# Binding cytidylate kinase from Bacteroidaceae

The target's only tryptophan sits in a loop at one end of the site, which also takes in several strands and their flanking helices. The target is cytidylate kinase from Bacteroidaceae, and the binder is a 78-residue minibinder. All structures and binding effects here are computed, not measured.

Target: MPSALLYQMIMQDYEAPLDKSLSYDDALFVAQSRVIRRLAAEKPCVIVGRCADYILKDRPHTLHIFLFGDMKSKTERVISEYGISAAQAPGKITQVDKSRKEHYFHYTGRQWGDSRNYHATFNTSLISTTQVTEALKRIYEEDV

Starting binder: MINVIAIESDIDPFLGSSGGSSKFSKPFKRLVISLLKFMVAKALGLDEVTAEELLRNGPIITEDGVFDVNLDDDDLDD

The predicted pose of the binder on its target:
């Protein structure tokens, strides 16, 4: 979980003194969070990853979603789209999912993929990404 | 109005291919592009063809930083 200082730098644009030491990863995350907040204020955008749901959780007019799939569909996708062998694909998927879960928890204190973090979650093993797109357009049109 | 969609996902793990450089699978990229096109068209009062031209410079932020997509016809709807 982030320290009080790191939280202020991520969530409140607090500028730490120059002599304050941050790890490389934390400094990068802080810099990315500031870019995310600036872009969200300036123009329509779609932001993938980087804990943007958490960074923007107090901003109006944002839609936060999580897309998930079962191991079978994820395996088929990584083989067909990335050329990973069928033997290596499940292990690679598990490795990346673990890394993302740890990164997300490290900066947010929340569980990656927990439905309580998002306005909507979609099981893409059961509905297509085209159907997700149409559902999100409908939510977008109903926003007042 | 909604002007930002933030997506977390376990369906496209940003795994590179040995011969390619795409960070997204084609279905996921199409989802992102379609949403951005739609939001830009609605925000600016434009039809989607005109919004498509603007998308060529729109940012998509990834784990590697701000992602500016140079879109081609394969990345857009048929």

Each candidate is built on, and compared with, the working design, the best so far. Replaced residues belong to the binder; the partners they touch belong to the target.

## Loops and the first helix

How does I11A compare with the starting design? The binder's loop residue Ile11 rests against the target's Leu67, Phe68 and Thr124.

Prediction: It probably matches it, and is not kept. Alanine loses Thr124 but still reaches the other two, suggesting that bulk is dispensable here.

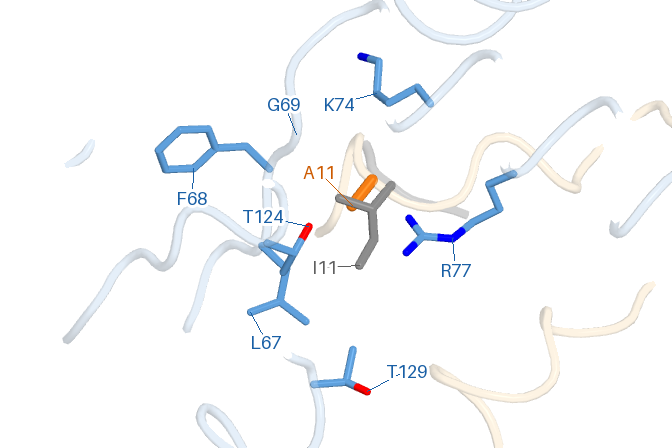
I11A near Leu67, Phe68 and Thr124, with the old side chain gray, the new one orange and target residues blue. Only one of the repeated predictions is pictured each time, with dashes for its possible hydrogen bonds; the discussion ignores those that don't recur across predictions.

Do S17L and P27A damage binding? Loop residue Ser17 has no lasting partner, and Pro27, in the first helix, grazes Glu81 and Thr129.

Prediction: They don't; modelled binding is stable, and neither is kept. Leu17 finds Val96 and Ala27 grazes Thr129, with no net benefit.

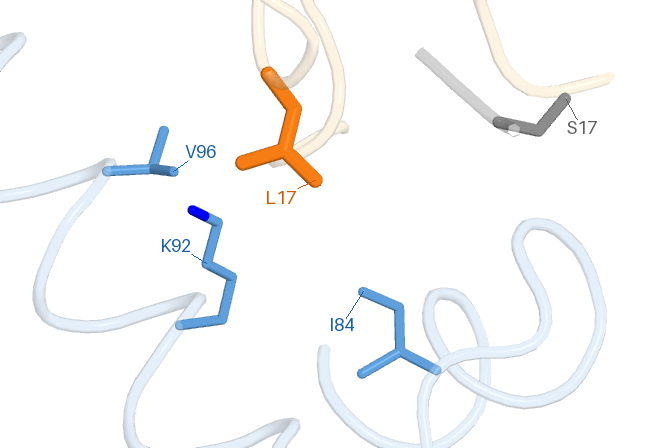
S17L near Ile84, Lys92 and Val96, with the old binder laid onto the new pose.

How would L35H and E63Q change engagement? Helical Leu35 lies against Thr133 and Leu136, while loop residue Glu63 brushes Val48.

Prediction: They weaken it, and the binder cannot be placed reliably. Polar histidine may suit Leu35's greasy patch poorly, but either replacement could be responsible.

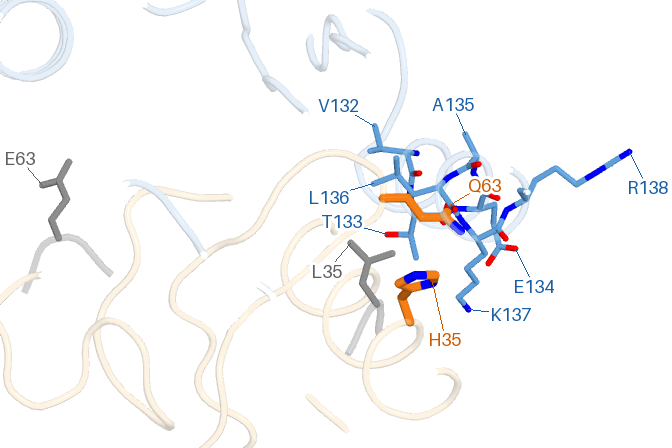
L35H and E63Q laid onto the earlier pose, with target residues Thr133 and Leu136 drawn.

How does G58Y compare with the working design? Gly58, in a loop, makes no lasting contact.

Prediction: It probably outperforms it, and is carried forward. Tyrosine lies against Lys43 and Pro44, and the binder's Ile61 gains backbone pairing with Val46. The ring plausibly anchors this loop on previously unused surface.

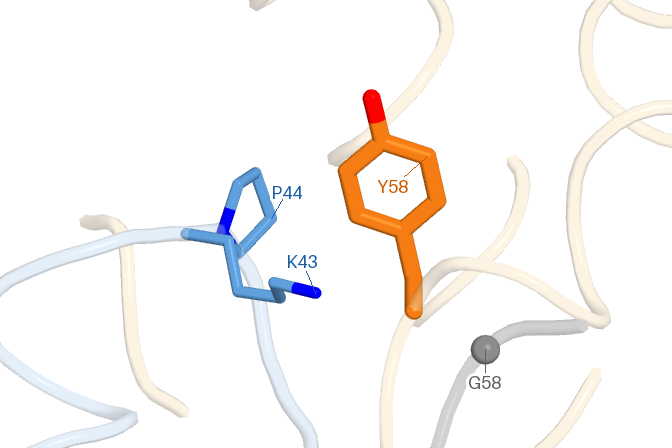
G58Y beside Lys43 and Pro44.

## The strand and its surroundings

Do A6H and I11A damage binding? Strand residue Ala6 touches Ala52 and pairs its backbone with Leu63 and Ile65. Ile11 still meets Leu67, Phe68 and Thr124.

Prediction: They don't; modelled binding improves, and both are kept. His6 retains the pairing, reaches Ile47, and hydrogen-bonds to His64 and the backbones of Gly49 and Asp53. Since I11A alone was neutral earlier, histidine filling this partly polar pocket is the likely cause.

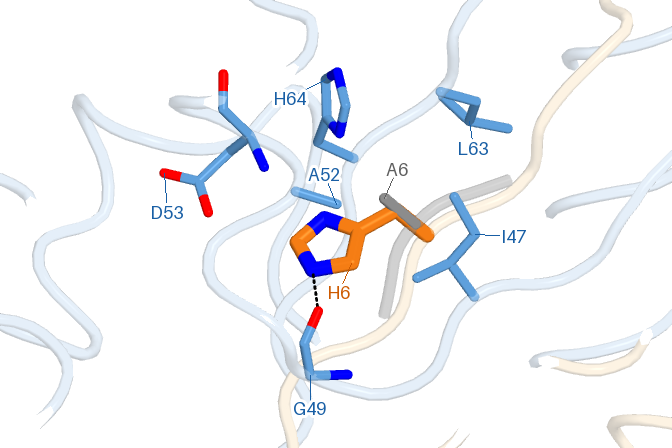
A6H among Ile47, Gly49, Ala52, Asp53 and His64.

How would E8Y and I60V change engagement? Strand residue Glu8 hydrogen-bonds to Trp112 and the Cys51 backbone, despite the like-charged Asp53 nearby. Loop residue Ile60 grazes Val46.

Prediction: They weaken it. Tyr8 touches more of the pocket but loses the Trp112 hydrogen bond, while Val60 still grazes Val46. Polar fit may matter more than bulk.

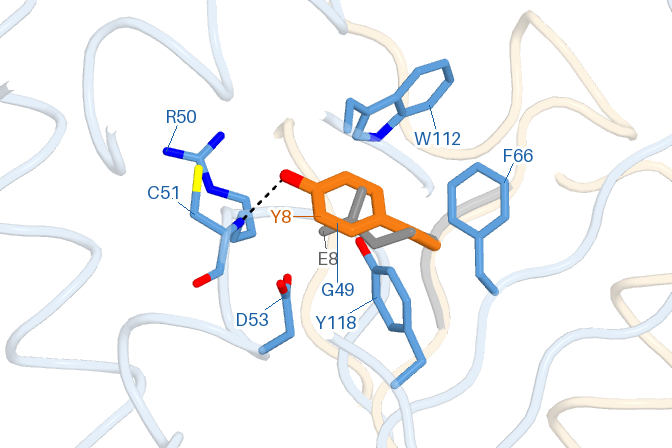
E8Y among Cys51, Phe66, Trp112 and Tyr118.

How does F24L compare with the working design? Loop residue Phe24 rests on Val48.

Prediction: It probably underperforms it. Leucine only skims Val48 and Tyr82, and the binder's Phe28 also leaves Val48. The larger ring may hold this hydrophobic cluster together.

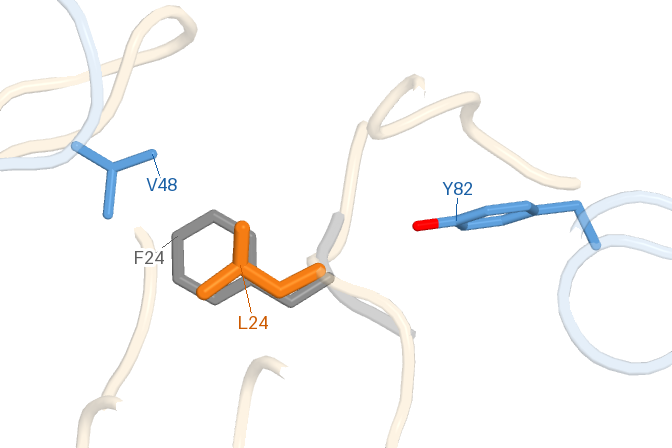
F24L near Val48 and Tyr82.

Do E8T and K42N damage binding? Glu8 bonds to Cys51 and Trp112, and helical Lys42 touches Tyr140 and forms a salt bridge with Glu141.

Prediction: They do; modelled binding suffers. Thr8 keeps the Trp112 bond but loses Cys51, and Asn42 gives up the bridge. Either could matter, though only glutamate, among the residues tried at position 8, makes both hydrogen bonds.

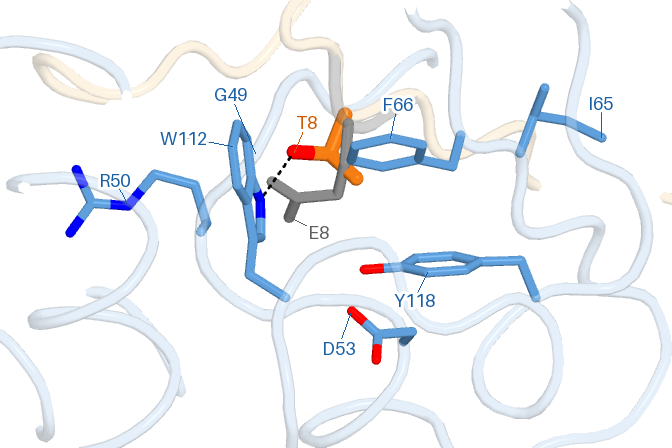
E8T near Phe66, Trp112 and Tyr118.

## Around the target's lysine and arginines

How would D10V and D77N change engagement? Asp10, just past the strand, forms a salt bridge with Lys74 and hydrogen-bonds to the Gly69 backbone. The binder's helical Asp77 has no regular partner.

Prediction: They weaken it. Val10 still touches Phe66, Phe68 and Trp112 but loses both polar links, the likelier cause since Asn77 remains unengaged.

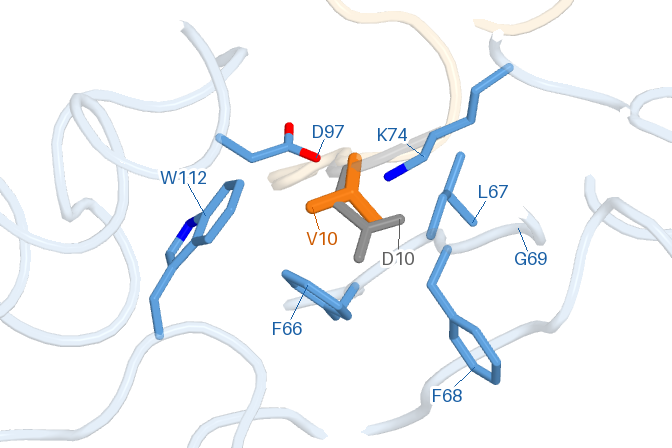
D10V near Phe68, Gly69, Lys74 and Trp112.

How do P27V and E48P compare with the working design? Pro27 grazes Glu81 and Thr129, and Glu48, in the second helix, brushes Lys137.

Prediction: They probably underperform it. Val27 settles against Thr129, while Pro48 has no steady partner. Proline may disturb the second helix, but the contacts do not settle the cause.

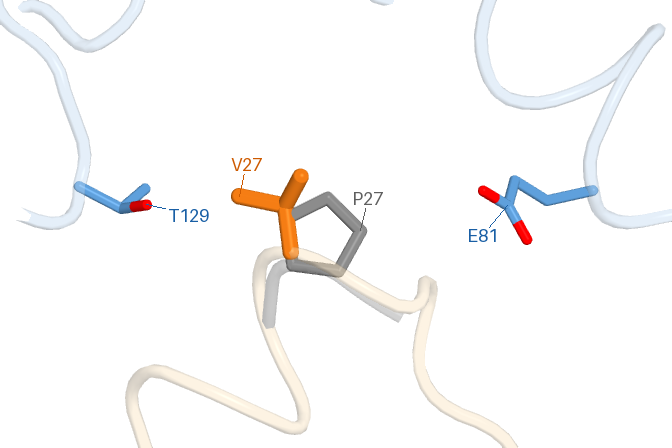
P27V near Glu81 and Thr129.

Do A11P and L15F damage binding? In the loop after the strand, Ala11 touches Phe68, and Leu15 touches Tyr82 and Lys92.

Prediction: They do; modelled binding suffers. Phe15 adds Ile84 and Val96, but Pro11 leaves Phe68 and the binder's Asp10 loses its backbone bond to Lys74. Proline may constrain the loop unfavorably.

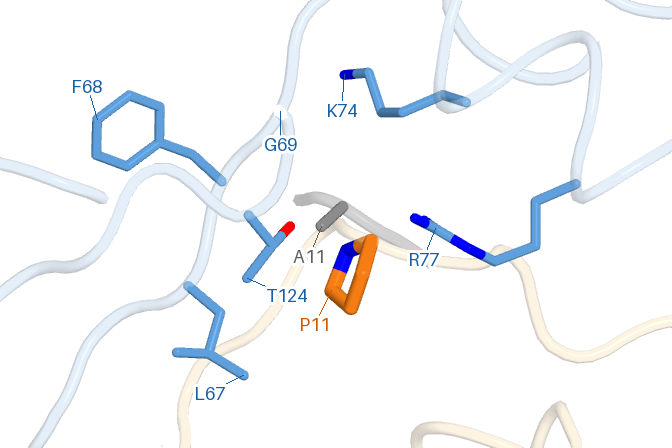
A11P near Phe68, Lys74 and Arg77.

How would S9D and E63H change engagement? Strand residue Ser9 bonds to Arg100 through its backbone. Glu63 now forms a salt bridge with Arg100 and pairs with the Val48 backbone.

Prediction: They weaken it greatly. His63 loses both links, and Asp9 touches Leu67 without replacing the bridge. Lost charge pairing is a plausible cause, though Asp9 may contribute.

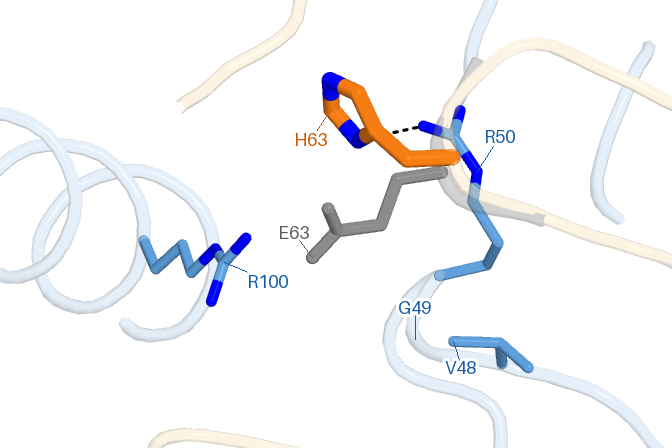
E63H near Val48, Arg50 and Arg100.

How do N3W and F28L compare with the working design? Asn3, just before the strand, hydrogen-bonds to the backbones of Ala40, Lys43, Cys45 and His61. Helical Phe28 covers Val48 and Leu67.

Prediction: They probably underperform it. Trp3 trades those bonds for packing around His61 and Tyr140, and Leu28 only skims Leu67. Either loss could account for the decline.

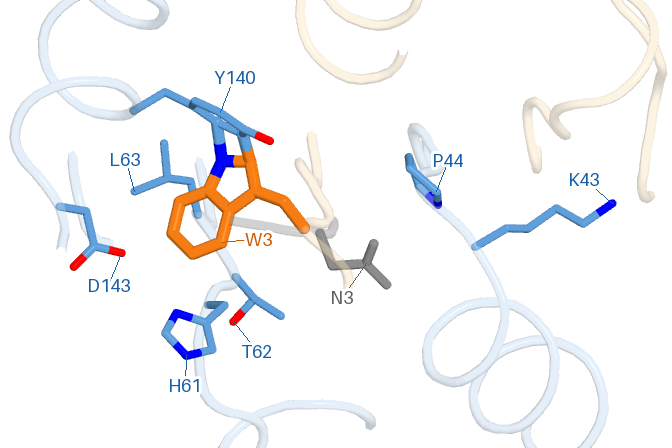
N3W near Lys43, His61, Leu63 and Tyr140.

Do D10Q and P13L damage binding? Asp10 links to Lys74 and Gly69, and loop residue Pro13 lies against Val78, Tyr82 and Val96.

Prediction: They don't; modelled binding improves, and both are kept. Gln10 hydrogen-bonds to Lys74 and Gly69 and, being neutral, can rest against Asp97. Leu13 moves onto Leu67 and Arg77, while the binder's Ala11 shifts to Ile93 and Val96. The loop appears to reseat, and neither replacement can be credited alone.

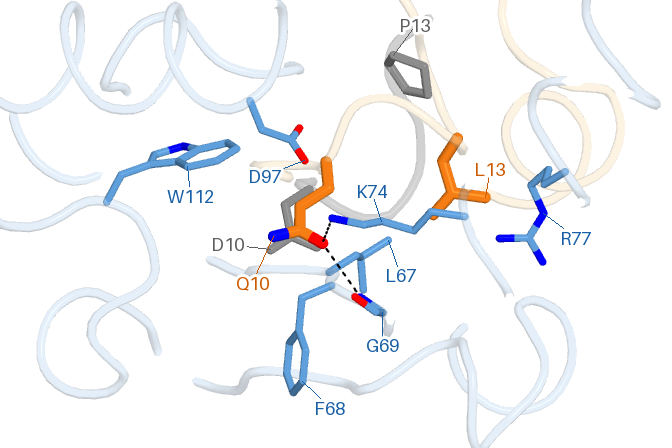
D10Q and P13L among Leu67, Gly69, Lys74, Arg77 and Asp97.

How would D12N and A43T change engagement? Loop residue Asp12 now touches Lys74 and forms a salt bridge with Arg77. The binder's helical Ala43 grazes Pro44.

Prediction: They weaken it. Asn12 hydrogen-bonds to Thr124 and, through its backbone, to Arg77, while Thr43 meets Pro44. These gains apparently cannot replace the salt bridge.

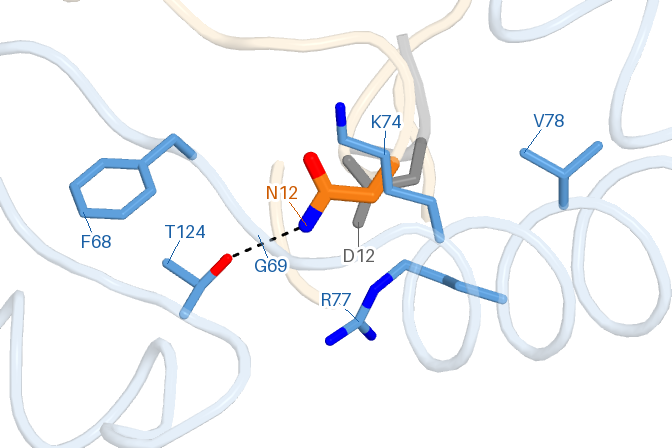
D12N near Lys74, Arg77 and Thr124.

## The helix face and flanking loops

How does P27M compare with the working design? Pro27 now sits against Thr129.

Prediction: It probably underperforms it by a wide margin. Methionine adds Arg77, but the binder's Phe28 leaves Leu67 and its Ser21 leaves Tyr82. With alanine tolerated earlier and valine in a weaker candidate, this position seems to favor compact residues.

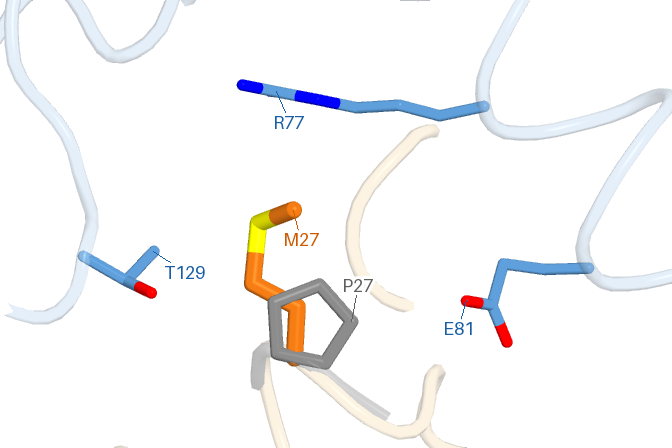
P27M near Arg77, Glu81 and Thr129.

Does E63W damage binding? Glu63 holds its salt bridge with Arg100.

Prediction: It does; modelled binding suffers badly. Tryptophan lies against Gly49 and Arg100 but offers no charge. Like the glutamine and histidine candidates, this points to a preference for an acid, here with no second replacement to confuse matters.

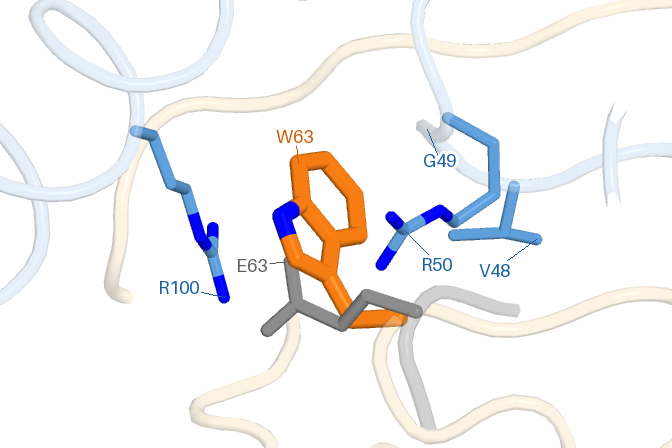
E63W near Gly49, Arg50 and Arg100.

How would D12S and L36R change engagement? Asp12 pairs with Arg77, and helical Leu36 rests on Cys45 and Val46.

Prediction: They weaken it greatly. Ser12 reduces the salt bridge to a hydrogen bond, and Arg36 only brushes Val46, probably because a charge suits that nonpolar surface poorly. Both may contribute.

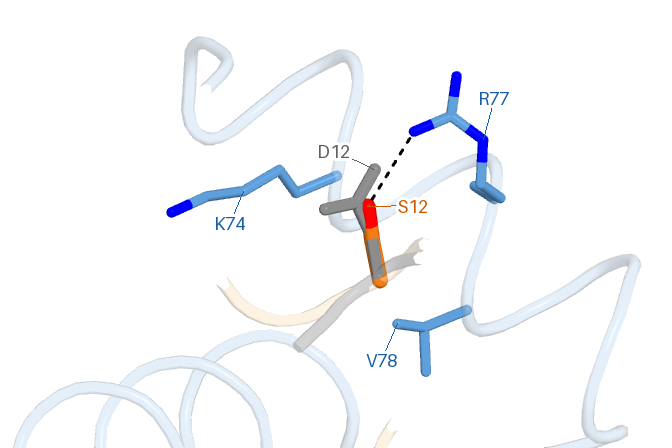
D12S near Lys74, Arg77 and Val78.

How do D12S and I61K compare with the working design? Asp12 pairs with Arg77. Loop residue Ile61 nestles against Ile36, Leu39 and Ile47 and pairs its backbone with Val46 and Val48.

Prediction: They probably fall far short of it. Ser12 again loses the bridge, and Lys61 merely grazes Leu39, its backbone pairing gone. Lysine likely fits this hydrophobic patch badly, but D12S is never tested alone, so the blame cannot be divided.

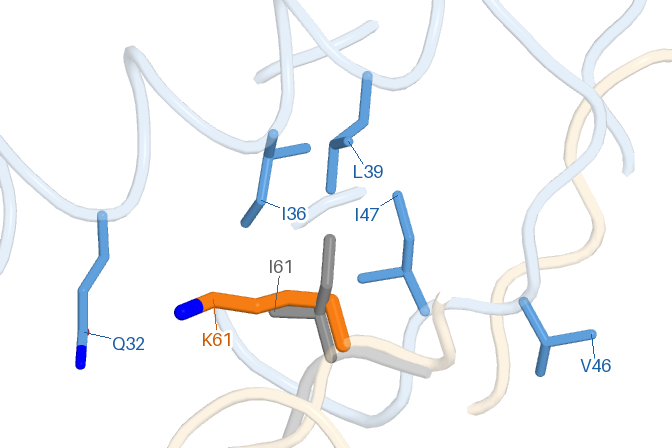
I61K near Ile36, Leu39, Val46 and Ile47.

## What the target wants

The best design carries A6H, D10Q, I11A, P13L and G58Y. It has a confidently modelled interface and is predicted to bind far better than the start.

Final binder: MINVIHIESQADLFLGSSGGSSKFSKPFKRLVISLLKFMVAKALGLDEVTAEELLRNYPIITEDGVFDVNLDDDDLDD

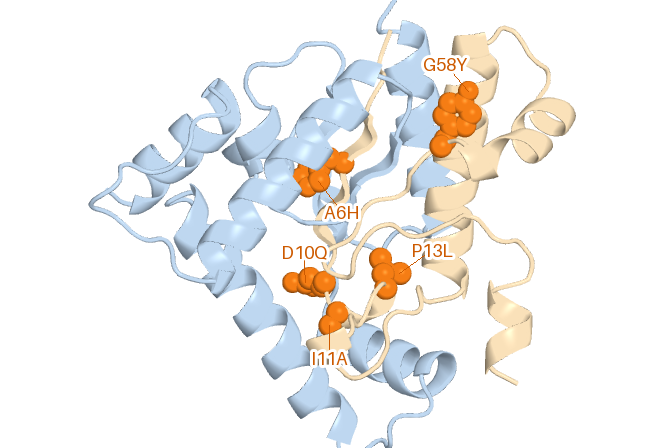
The final complex, with the target pale blue, the binder pale orange and the changed side chains as orange spheres.

The predictions favor a binder strand that pairs with the target's Cys45 to Gly49 on one side and Leu63 to Leu67 on the other. In and around it, they favor well-placed polar side chains: Asn3 for backbone bonds, His6 for the pocket by His64, Glu8 for Cys51 and Trp112, and Gln10 for Gly69 and Lys74, with Leu13 nearby. They also favor acids at binder positions 12 and 63, facing the target's Arg77 and Arg100.

On the hydrophobic side, they favor the binder's Phe24 and Phe28 over Val48, leucines at 35 and 36, Ile61 against Ile36 and Leu39, and Tyr58 over Lys43 and Pro44. Position 11 can be small, and position 27 is best kept compact.

They disfavor removing those acids, shrinking the phenylalanines, putting polar or charged groups on the hydrophobic patches, and trading hydrogen bonds for bulk. Much of this rests on paired replacements; the clearest single-position evidence is at binder positions 11, 24, 27, 58 and 63.